# Fitting a nanobody to the immunity protein Imm1

The nanobody in this tutorial covers a broad face of Imm1, an immunity protein from Allokutzneria. There, strands carrying small, aliphatic and aromatic side chains meet acidic loops and the end of the chain. All structures and outcomes here are computed predictions, untested by experiment.

Target sequence: MVVKINSFRGGQEDPHAMTSVDVSYRSQVNGKWLEHLERINATLFDRMLAGRLPEVGRHGAIIRHRHRPVDDRDPSERELIFGVRNGRAALYYTDETGAWYSRGPTPASPDELVYADLEFPAHCEISLINLAHALAEFFDTQTRPACVSWQEADF

Starting nanobody: EVQLLESGGGEVQPGGSLRLSCAASGFKFRNSPMSWYRQAPGKQREWVSTIRLLGYTYYAESVKGRFTISRDNAKNTLYLQMSSLRAEDTAVYYCAADIPRRALGRMVRYWGQGTLVTVKP

Predicted complex (target, then binder):
Amino acid sequence: MVVKINSFRGGQEDPHAMTSVDVSYRSQVNGKWLEHLERINATLFDRMLAGRLPEVGRHGAIIRHRHRPVDDRDPSERELIFGVRNGRAALYYTDETGAWYSRGPTPASPDELVYADLEFPAHCEISLINLAHALAEFFDTQTRPACVSWQEADF
Amino acid sequence: EVQLLESGGGEVQPGGSLRLSCAASGFKFRNSPMSWYRQAPGKQREWVSTIRLLGYTYYAESVKGRFTISRDNAKNTLYLQMSSLRAEDTAVYYCAADIPRRALGRMVRYWGQGTLVTVKP
């Protein structure tokens, strides 16, 4: 088992032991869509980062630190969405202050792209390694990952 | 300019069905979470349902199993299929979109003008 973000955890105590995120994604088998909702802790999240990102991100995935509603209320809005296509990835992050797309270094995407059924601007693509780092940071902080570059969305 | 235009409201008998539509323009519909809210006379506006990105849906407990939210990204249209309607569902129903606005430094929620649903006694 590869534990990329938890090398300092050790022992039984894990500072994120009670932290869980919802991961929603889709798969397609024989032309039929299957929807997946996984509520996963740090251990399962690390396993996802180590070997499941192309699978989970193939048709788009949402990771959210689900707000615990007190009653019938609109759910919390801190979400990180990612897609994986042809060994590359793109991220879309939202919170109450705005929305951002990942900004990759090179090569530039010549046109707008569709990842995860969303419209992404040129220059959005990042590596799978940088995707994994961003997802690990989001799991730990519930904020927009600083380890990748961003371009602000303005619709 | 952001526009949200609801339609499909009307009178219906208890147990009946209605489909509300919300035509959207002026923003990236595909990239925006969309919601339905309602306001009954004398009450505060209450959340009904949200469809988030990638088509994941959420419902208030009072409507779960009876209402279905959906969206058509090709037509920039949000829907609410309401069935098994009850008198307590009588309200003005509002479409809402959450849209990033850099000039304002925040996500801004935009509202339609509403469409009235009346469930006859």
């Amino acid at each position: 088992m590869v534990v990329k973000i938890n090398s300092f955890r050790g022992g039984q105590e894990d500072p994120h032991a009670m932290t869980s995120v919802d991961v929603s994604y889709r798969s397609q088998v024989n032309g039929k869509w299957l929807e997946h909702l996984e509520r996963i802790n740090a251990t399962l999240f690390d396993r996802m980062l180590a070997g499941r990102l192309p699978e989970v991100g193939r048709h788009g995935a949402i990771i959210r630190h689900r707000h615990r509603p007190v009653d019938d209320r609109d759910p919390s809005e801190r979400e990180l969405i990612f897609g994986v296509r042809n060994g590359r990835a793109a991220l879309y992050y939202t919170d109450e202050t705005g929305a951002w797309y990942s900004r990759g270094p090179t090569p530039a995407s010549p046109d707008e792209l569709v990842y995860a059924d969303l419209e992404f601007p040129a220059h959005c693509e990042i590596s799978l390694i940088n995707l994994a780092h961003a997802l690990a940071e989001f799991f730990d902080t519930q904020t927009r990952p600083a380890c990748v570059s961003w371009q602000e969305a303005d619709f | 300019e952001v526009q949200l235009l609801e339609s499909g409201g009307g009178e219906v008998q208890p147990g009946g069905s209605l489909r509300l539509s919300c035509a959207a323009s002026g923003f990236k519909f595909r990239n925006s979470p969309m919601s339905w809210y309602r306001q009954a006379p004398g009450k505060q506006r209450e959340w009904v349902s949200t469809i988030r990105l990638l088509g994941y849906t959420y419902y208030a407990e009072s409507v779960k199993g009876r209402f279905t939210i959906s969206r058509d990204n090709a037509k920039n249209t949000l829907y609410l299929q309401m069935s098994s309607l009850r008198a307590e569902d009588t309200a003005v129903y509002y479409c809402a979109a959450d849209i990033p606005r850099r000039a304002l430094g925040r996500m801004v929620r935009y509202w339609g003008q509403g469409t009235l649903v009346t469930v006859k006694p």

Numbering runs sequentially along each chain, without an antibody scheme. Mutated residues always belong to the binder, and their contact partners to the target. Each trial is compared with the parent, the best design so far.

## Trial 1: L54H and Y58W

In CDR2, L54 rests against target G60, A61, I62 and A116, while Y58 hydrogen-bonds to R64 and touches P75. Might the L54H, Y58W variant be expected to bind more poorly?

Yes, far poorer binding is expected. The variant cannot be placed reliably, so contacts offer no explanation.

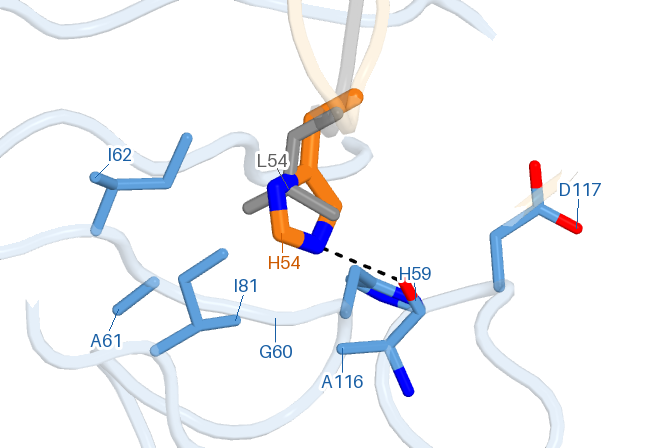
L54H beside target G60, A61, I62 and A116, with the old side chain gray, the new one orange and target residues blue. The close-ups each come from a single predicted structure, whose polar contacts are dashed; a bond that most other predictions lack is treated as absent in the text.

## Trial 2: S32A, L54I, Y56F and R102H

S32 grazes target F155, and L54 covers the G60 patch. Y56 meets S24 and I62 and hydrogen-bonds to the Y25 backbone, while R102 lies against E152 and D154. True or false: these mutations strengthen binding?

True, predicted binding improves, and this variant becomes the parent. F56 trades its hydrogen bond for wider contact, taking in target Y25, R26 and E35. H102 settles against G98, A99, W100 and E152, bonding to the backbones of A99 and A153. I54 adds a backbone bond to R26, and A32 remains peripheral. Closer-fitting rings may explain the gain, though no mutation is isolated.

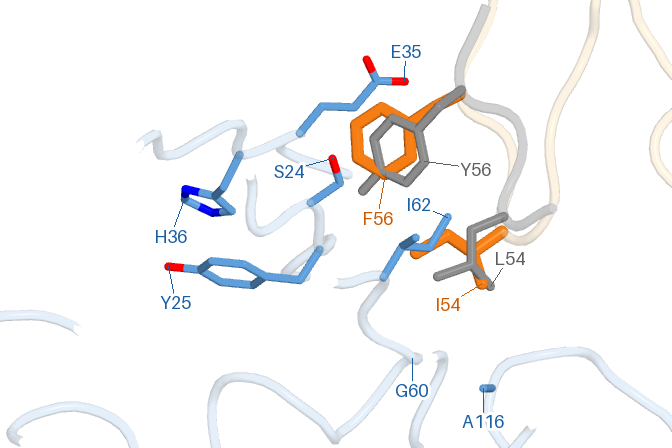
L54I and Y56F near target S24, Y25, E35, G60 and I62.

## Trial 3: R52Y, I54L, Y58D and H102K

R52 forms a salt bridge with target E79, I54 covers the G60 patch, Y58 bonds to R64, and H102 lies along G98 to W100. If these mutations were the only differences from the parent, would binding remain the same?

No, it is predicted to fall sharply. Y52 touches target R73, L54 keeps the patch, D58 has no lasting partner, and K102 reaches only E152 and D154. Losing several polar contacts together may be the cause.

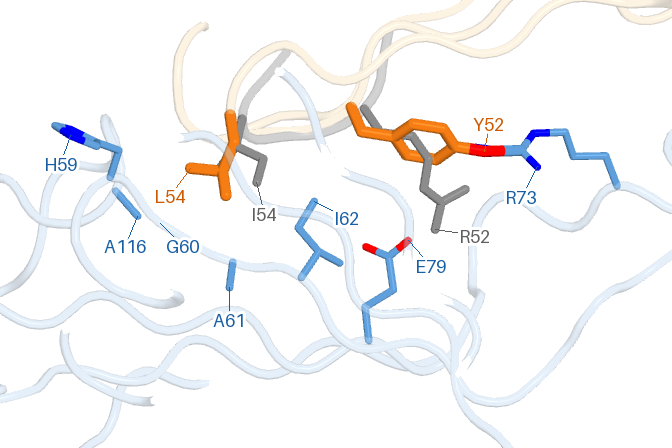
I54L and R52Y near target G60, I62, R73 and E79.

## Trial 4: F56Y and R101L

F56 lies across target S24 to R26, E35 and I62, and R101 in CDR3 bonds to the F155 backbone. Might this variant be expected to bind less well?

Yes, weaker binding is expected. Y56 bonds to the backbones of target Y25 and R26 but leaves E35, while L101 makes no stable contact. Either change could be responsible.

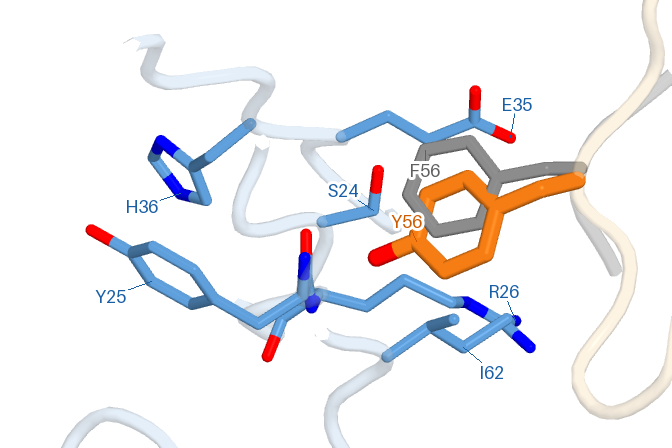
F56Y beside target S24, Y25, R26 and I62.

## Trial 5: F56Y and P100F

F56 covers the target strand around Y25, and P100 sits against G98, A99 and F155. True or false: F56Y with P100F strengthens binding?

False; modelled binding is far weaker, and no dependable complex emerges. Proline is compact and restrains the backbone, so phenylalanine might crowd the site or reshape CDR3, but its effect cannot be separated from that of F56Y.

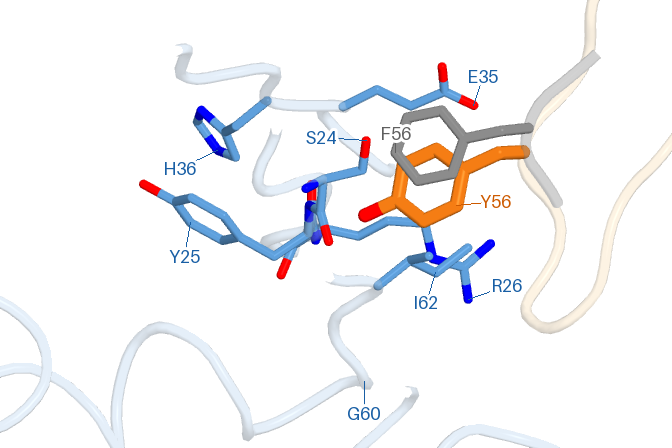
F56Y with target S24, Y25, R26, E35 and I62.

## Trial 6: F56Y and H102R

F56 reaches target R26 and E35, while H102 bonds to the A99 and A153 backbones. If just these positions reverted to their starting residues, would binding remain the same?

No, it is predicted to decrease. Y56 regains its bond to target Y25 but covers less surface. R102 forms a salt bridge with E152 yet leaves G98 to W100. This suggests that F56, H102 or both contribute to the gain in trial 2.

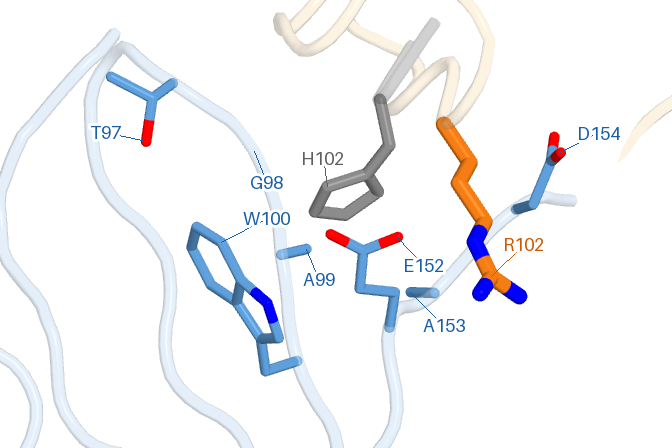
H102R among target G98, A99, W100, E152 and D154.

## Trial 7: I54A and I99T

I54 contacts target G60, A61, I62 and A116, and I99 leans on F155. Might these smaller side chains be expected to bind more poorly?

No; predicted binding is similar, and the parent stays. A54 retains target G60 and the backbone bond to R26, while T99 still meets F155. Neither position appears to need isoleucine's full bulk.

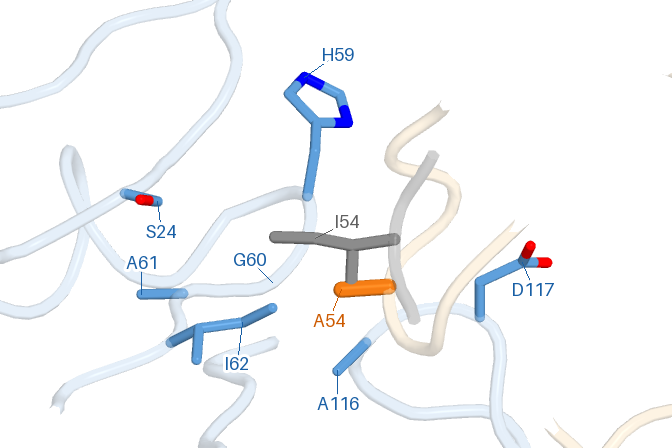
I54A facing target G60, A61, I62 and A116.

## Trial 8: L53D, G55Y, I99L and G105Y

L53 nestles among target I81, Y92 and L118, and I99 meets F155. G55 only brushes E35, as G105 does E96 and T97. True or false: this set strengthens binding?

False; computed binding is essentially unchanged, and the parent is kept. D53 exchanges its hydrophobic partners for a salt bridge with target R26, close to the like-charged D117, and binder I54 loses most of its patch. Y55 may compensate by lying against R26 and hydrogen-bonding to W33. L99 and Y105 find no new partners.

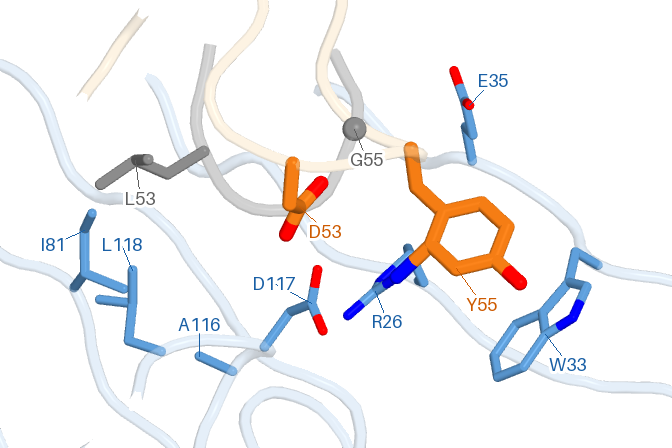
L53D and G55Y near target R26, W33, I81 and D117.

## Trial 9: A32S and I54L

A32 skims target F155, while I54 covers the G60 patch and bonds through its backbone to R26. With only these reversions, would binding remain the same?

Yes, it is predicted to stay about level, so the parent stands. L54 holds the patch without the R26 bond, and S32 remains marginal. This again points to positions 56 and 102 for the earlier gain.

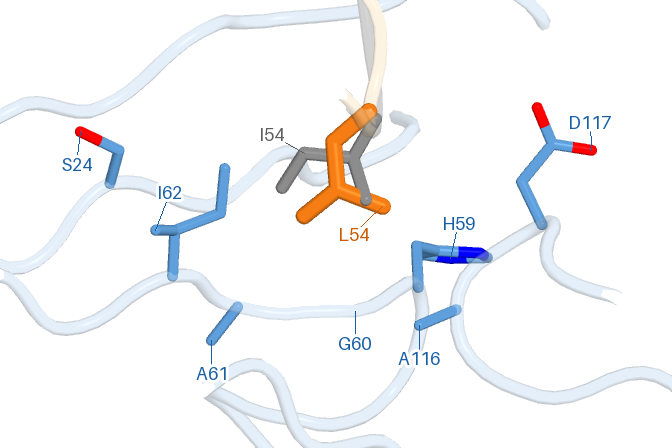
I54L against target G60, A61, I62 and A116.

## Trial 10: K28R and F56N

K28 in CDR1 touches target F155, and F56 spreads over S24 to R26, E35 and I62. Might this pair be expected to weaken binding?

Yes, poorer binding is expected. R28 keeps target F155 and adds a salt bridge with E112, but N56 scarcely reaches the ring's former partners. Lost aromatic packing seems the likelier cause.

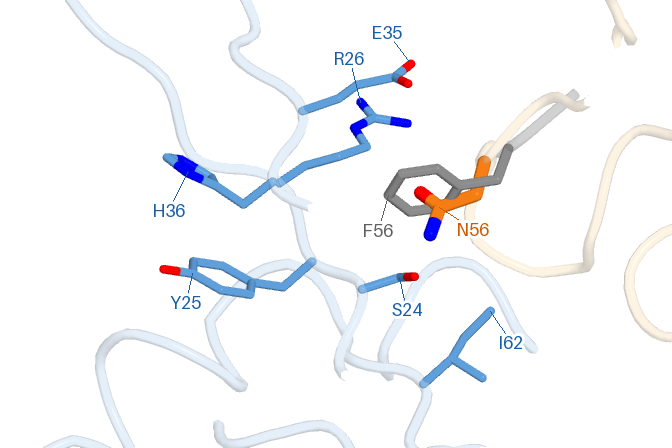
F56N opposite target S24, Y25, R26 and I62.

## Trial 11: R30N and Y58E

R30 forms a salt bridge with target D117 and touches L118. Y58 hydrogen-bonds to R64 and contacts V70. True or false: R30N with Y58E strengthens binding?

True, modelled binding improves, and both mutations pass into the new parent. N30 bonds to the backbone of target D117, while E58 keeps V70 and forms a salt bridge with R64. A short hydrogen-bonding group, a complementary charge or both may help.

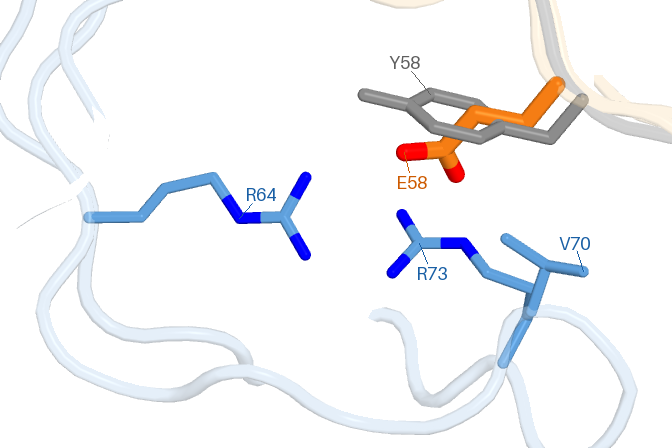
Y58E near target R64, V70 and R73.

## Trial 12: N30R and M107L

N30 bonds to the target's D117 backbone. M107 touches G98 and pairs backbone to backbone with E96. If only these residues changed, would binding remain the same?

No, a decrease is predicted. R30 swaps the backbone bond for a salt bridge with D117, and L107 keeps its partners while adding D95. The contacts do not clearly explain the decline.

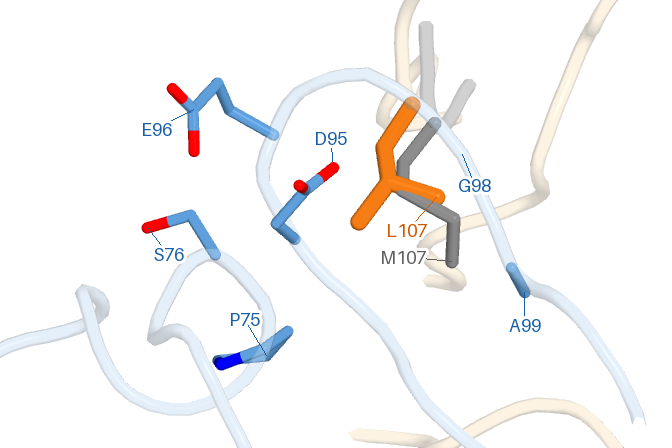
M107L beside target D95, E96 and G98.

## Trial 13: N30R, E58D, D98L and H102R

N30 bonds to target D117, E58 pairs with R64, D98 touches P75, and H102 lies against G98, W100, E152 and D154. Might this variant be expected to bind more poorly?

No; similar binding is expected, and the parent remains. D58 loses target R64, and L98 hardly reaches P75. However, binder R30, R101 and R102 form salt bridges with target D117, D154 and E152, respectively. These, or the removal of D98's charge near an acidic loop, may offset the losses.

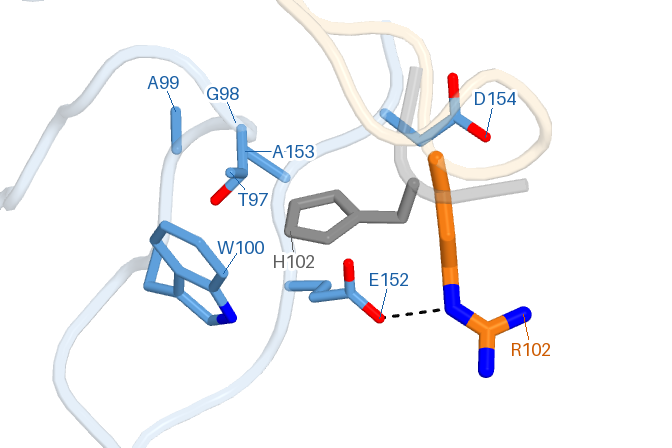
H102R with target G98, W100, E152 and D154.

## Trial 14: R52Y and D98L

R52 pairs with target E79 but also sits close to the positive R64. D98 touches P75 in the acidic loop. True or false: R52Y with D98L strengthens binding?

True, predicted binding improves, making this the parent. Y52 rests on target R68, L98 has no persistent partner, and binder E58 loses its salt bridge with R64. Relief of like-charge repulsion at either site is a plausible reason. R52Y also appears in the much weaker variant of trial 3, so its companions seem to matter.

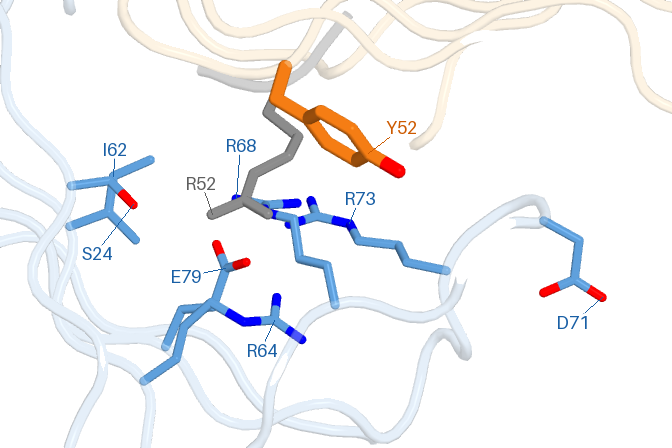
R52Y among target R64, R68, R73 and E79.

## Trial 15: R106I and M107Q

In CDR3, R106 pairs backbone to backbone with target T97, and M107 lies on G98. If these were the only mutations, would binding remain the same?

No, it is predicted to drop steeply. The nanobody shifts, bringing I106 to target R73 and leaving Q107 unengaged, while binder N31 loses packing with E119 and F155. This stretch of CDR3 may help align the whole interface.

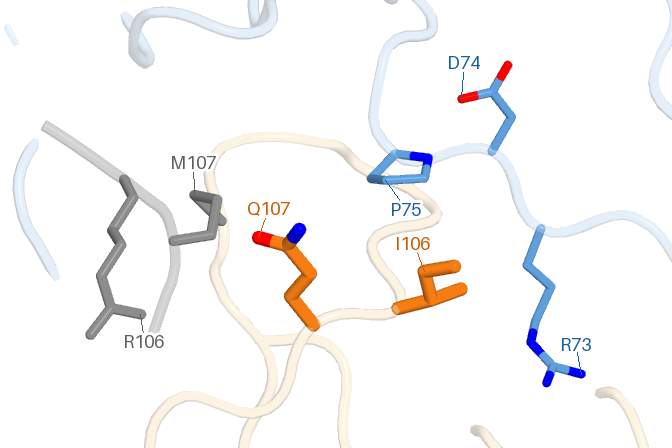
M107Q and R106I near target R73, D74 and P75, with the old binder laid onto the new pose.

## Trial 16: F56Q, P100A, R101K and R109Y

F56 covers target S24 to R26 and E35, and P100 meets G98, A99 and F155. R101 bonds to the F155 backbone, and R109 forms a salt bridge with D72. Might replacing them be expected to weaken binding?

Yes, much weaker binding is expected. Without a trustworthy arrangement of the complex, the loss cannot be traced to particular contacts.

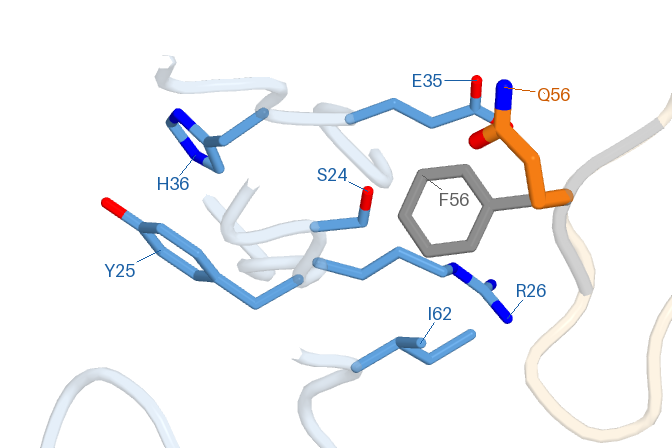
F56Q near target S24, Y25, R26 and E35, with the variant laid onto the parent's pose.

## Trial 17: N30H and R109Y

N30 bonds to the target's D117 backbone and touches E119, while R109 pairs with D72. True or false: N30H with R109Y strengthens binding?

False; computed binding gets far weaker. Y109 touches target P75 but cannot supply the salt bridge. H30 keeps the backbone bond, yet its neighbour N31 loses target L118 and E119. The lost charge pair and the disturbed CDR1 may both contribute.

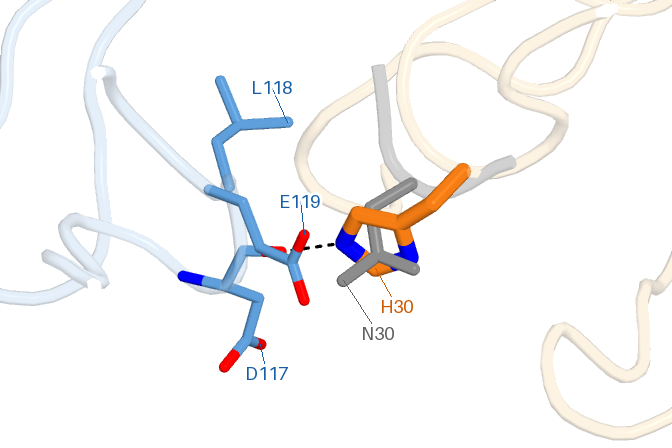
N30H beside target D117, L118 and E119.

## Trial 18: N30R, A32S, I54L and H102K

N30 engages target D117 and E119, A32 skims F155, and I54 covers the G60 patch. H102 touches G98 and W100 and bonds to the A99 and A153 backbones. With only these differences, would binding remain the same?

No, a large decrease is predicted. R30 adds a salt bridge with target D117, L54 adds I81, and S32 changes little, but K102 retains only E152 and D154. Since A32S and I54L are tolerated in trial 9, suspicion falls on H102K, N30R or their combination.

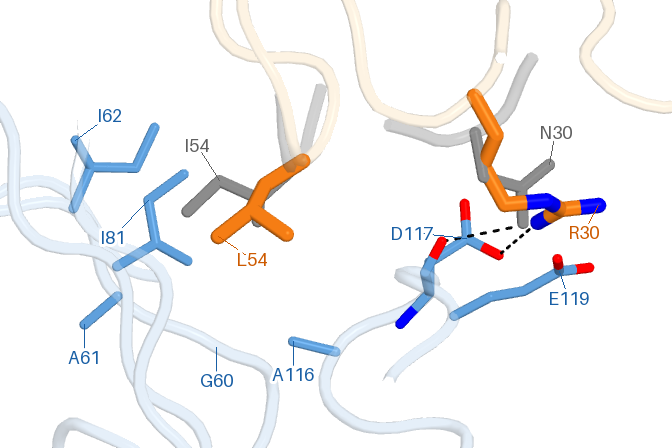
I54L and N30R near target G60, I62, I81, D117 and E119.

## The resulting design

The best design comes from trial 14 and is predicted to bind far better than the start, with a confidently modelled interface. It carries R30N, S32A, R52Y, L54I, Y56F, Y58E, D98L and R102H.

Final sequence: EVQLLESGGGEVQPGGSLRLSCAASGFKFNNAPMSWYRQAPGKQREWVSTIYLIGFTEYAESVKGRFTISRDNAKNTLYLQMSSLRAEDTAVYYCAALIPRHALGRMVRYWGQGTLVTVKP

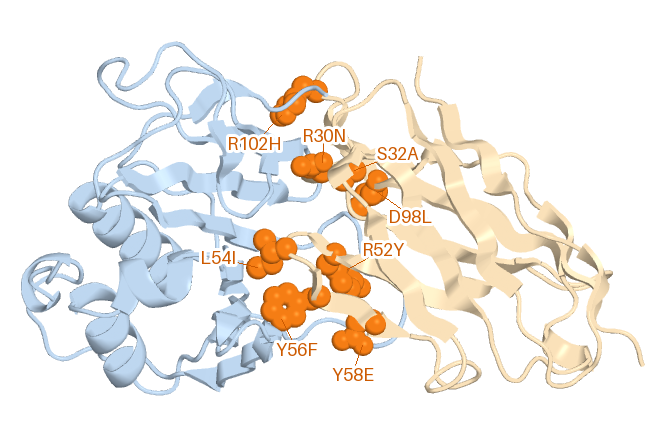
The whole final complex, with the target pale blue, the binder pale orange and side chains that differ from the start as orange spheres.

## What Imm1 wants from a binder

Because mutations come in groups, preferences at single positions remain inferences. The predictions favor phenylalanine at binder position 56, across target S24 to R26, and histidine at 102, bonding to backbone near target W100. They also favor asparagine at 30 together with glutamate at 58, and the uncharged pair of tyrosine at 52 and leucine at 98.

They support keeping binder P100 and R101 by target F155, R106 and M107 by target T97 and G98, and the positive R109 by target D72. Binder position 54 accepts alanine, leucine or isoleucine, and 32 and 99 tolerate modest changes.

The predictions argue against more polar replacements for F56, lysine at 102, and disturbing those CDR3 anchors. Although this surface is acidic, extra salt bridges do not reliably improve predicted binding, and close packing and backbone hydrogen bonds appear to matter at least as much.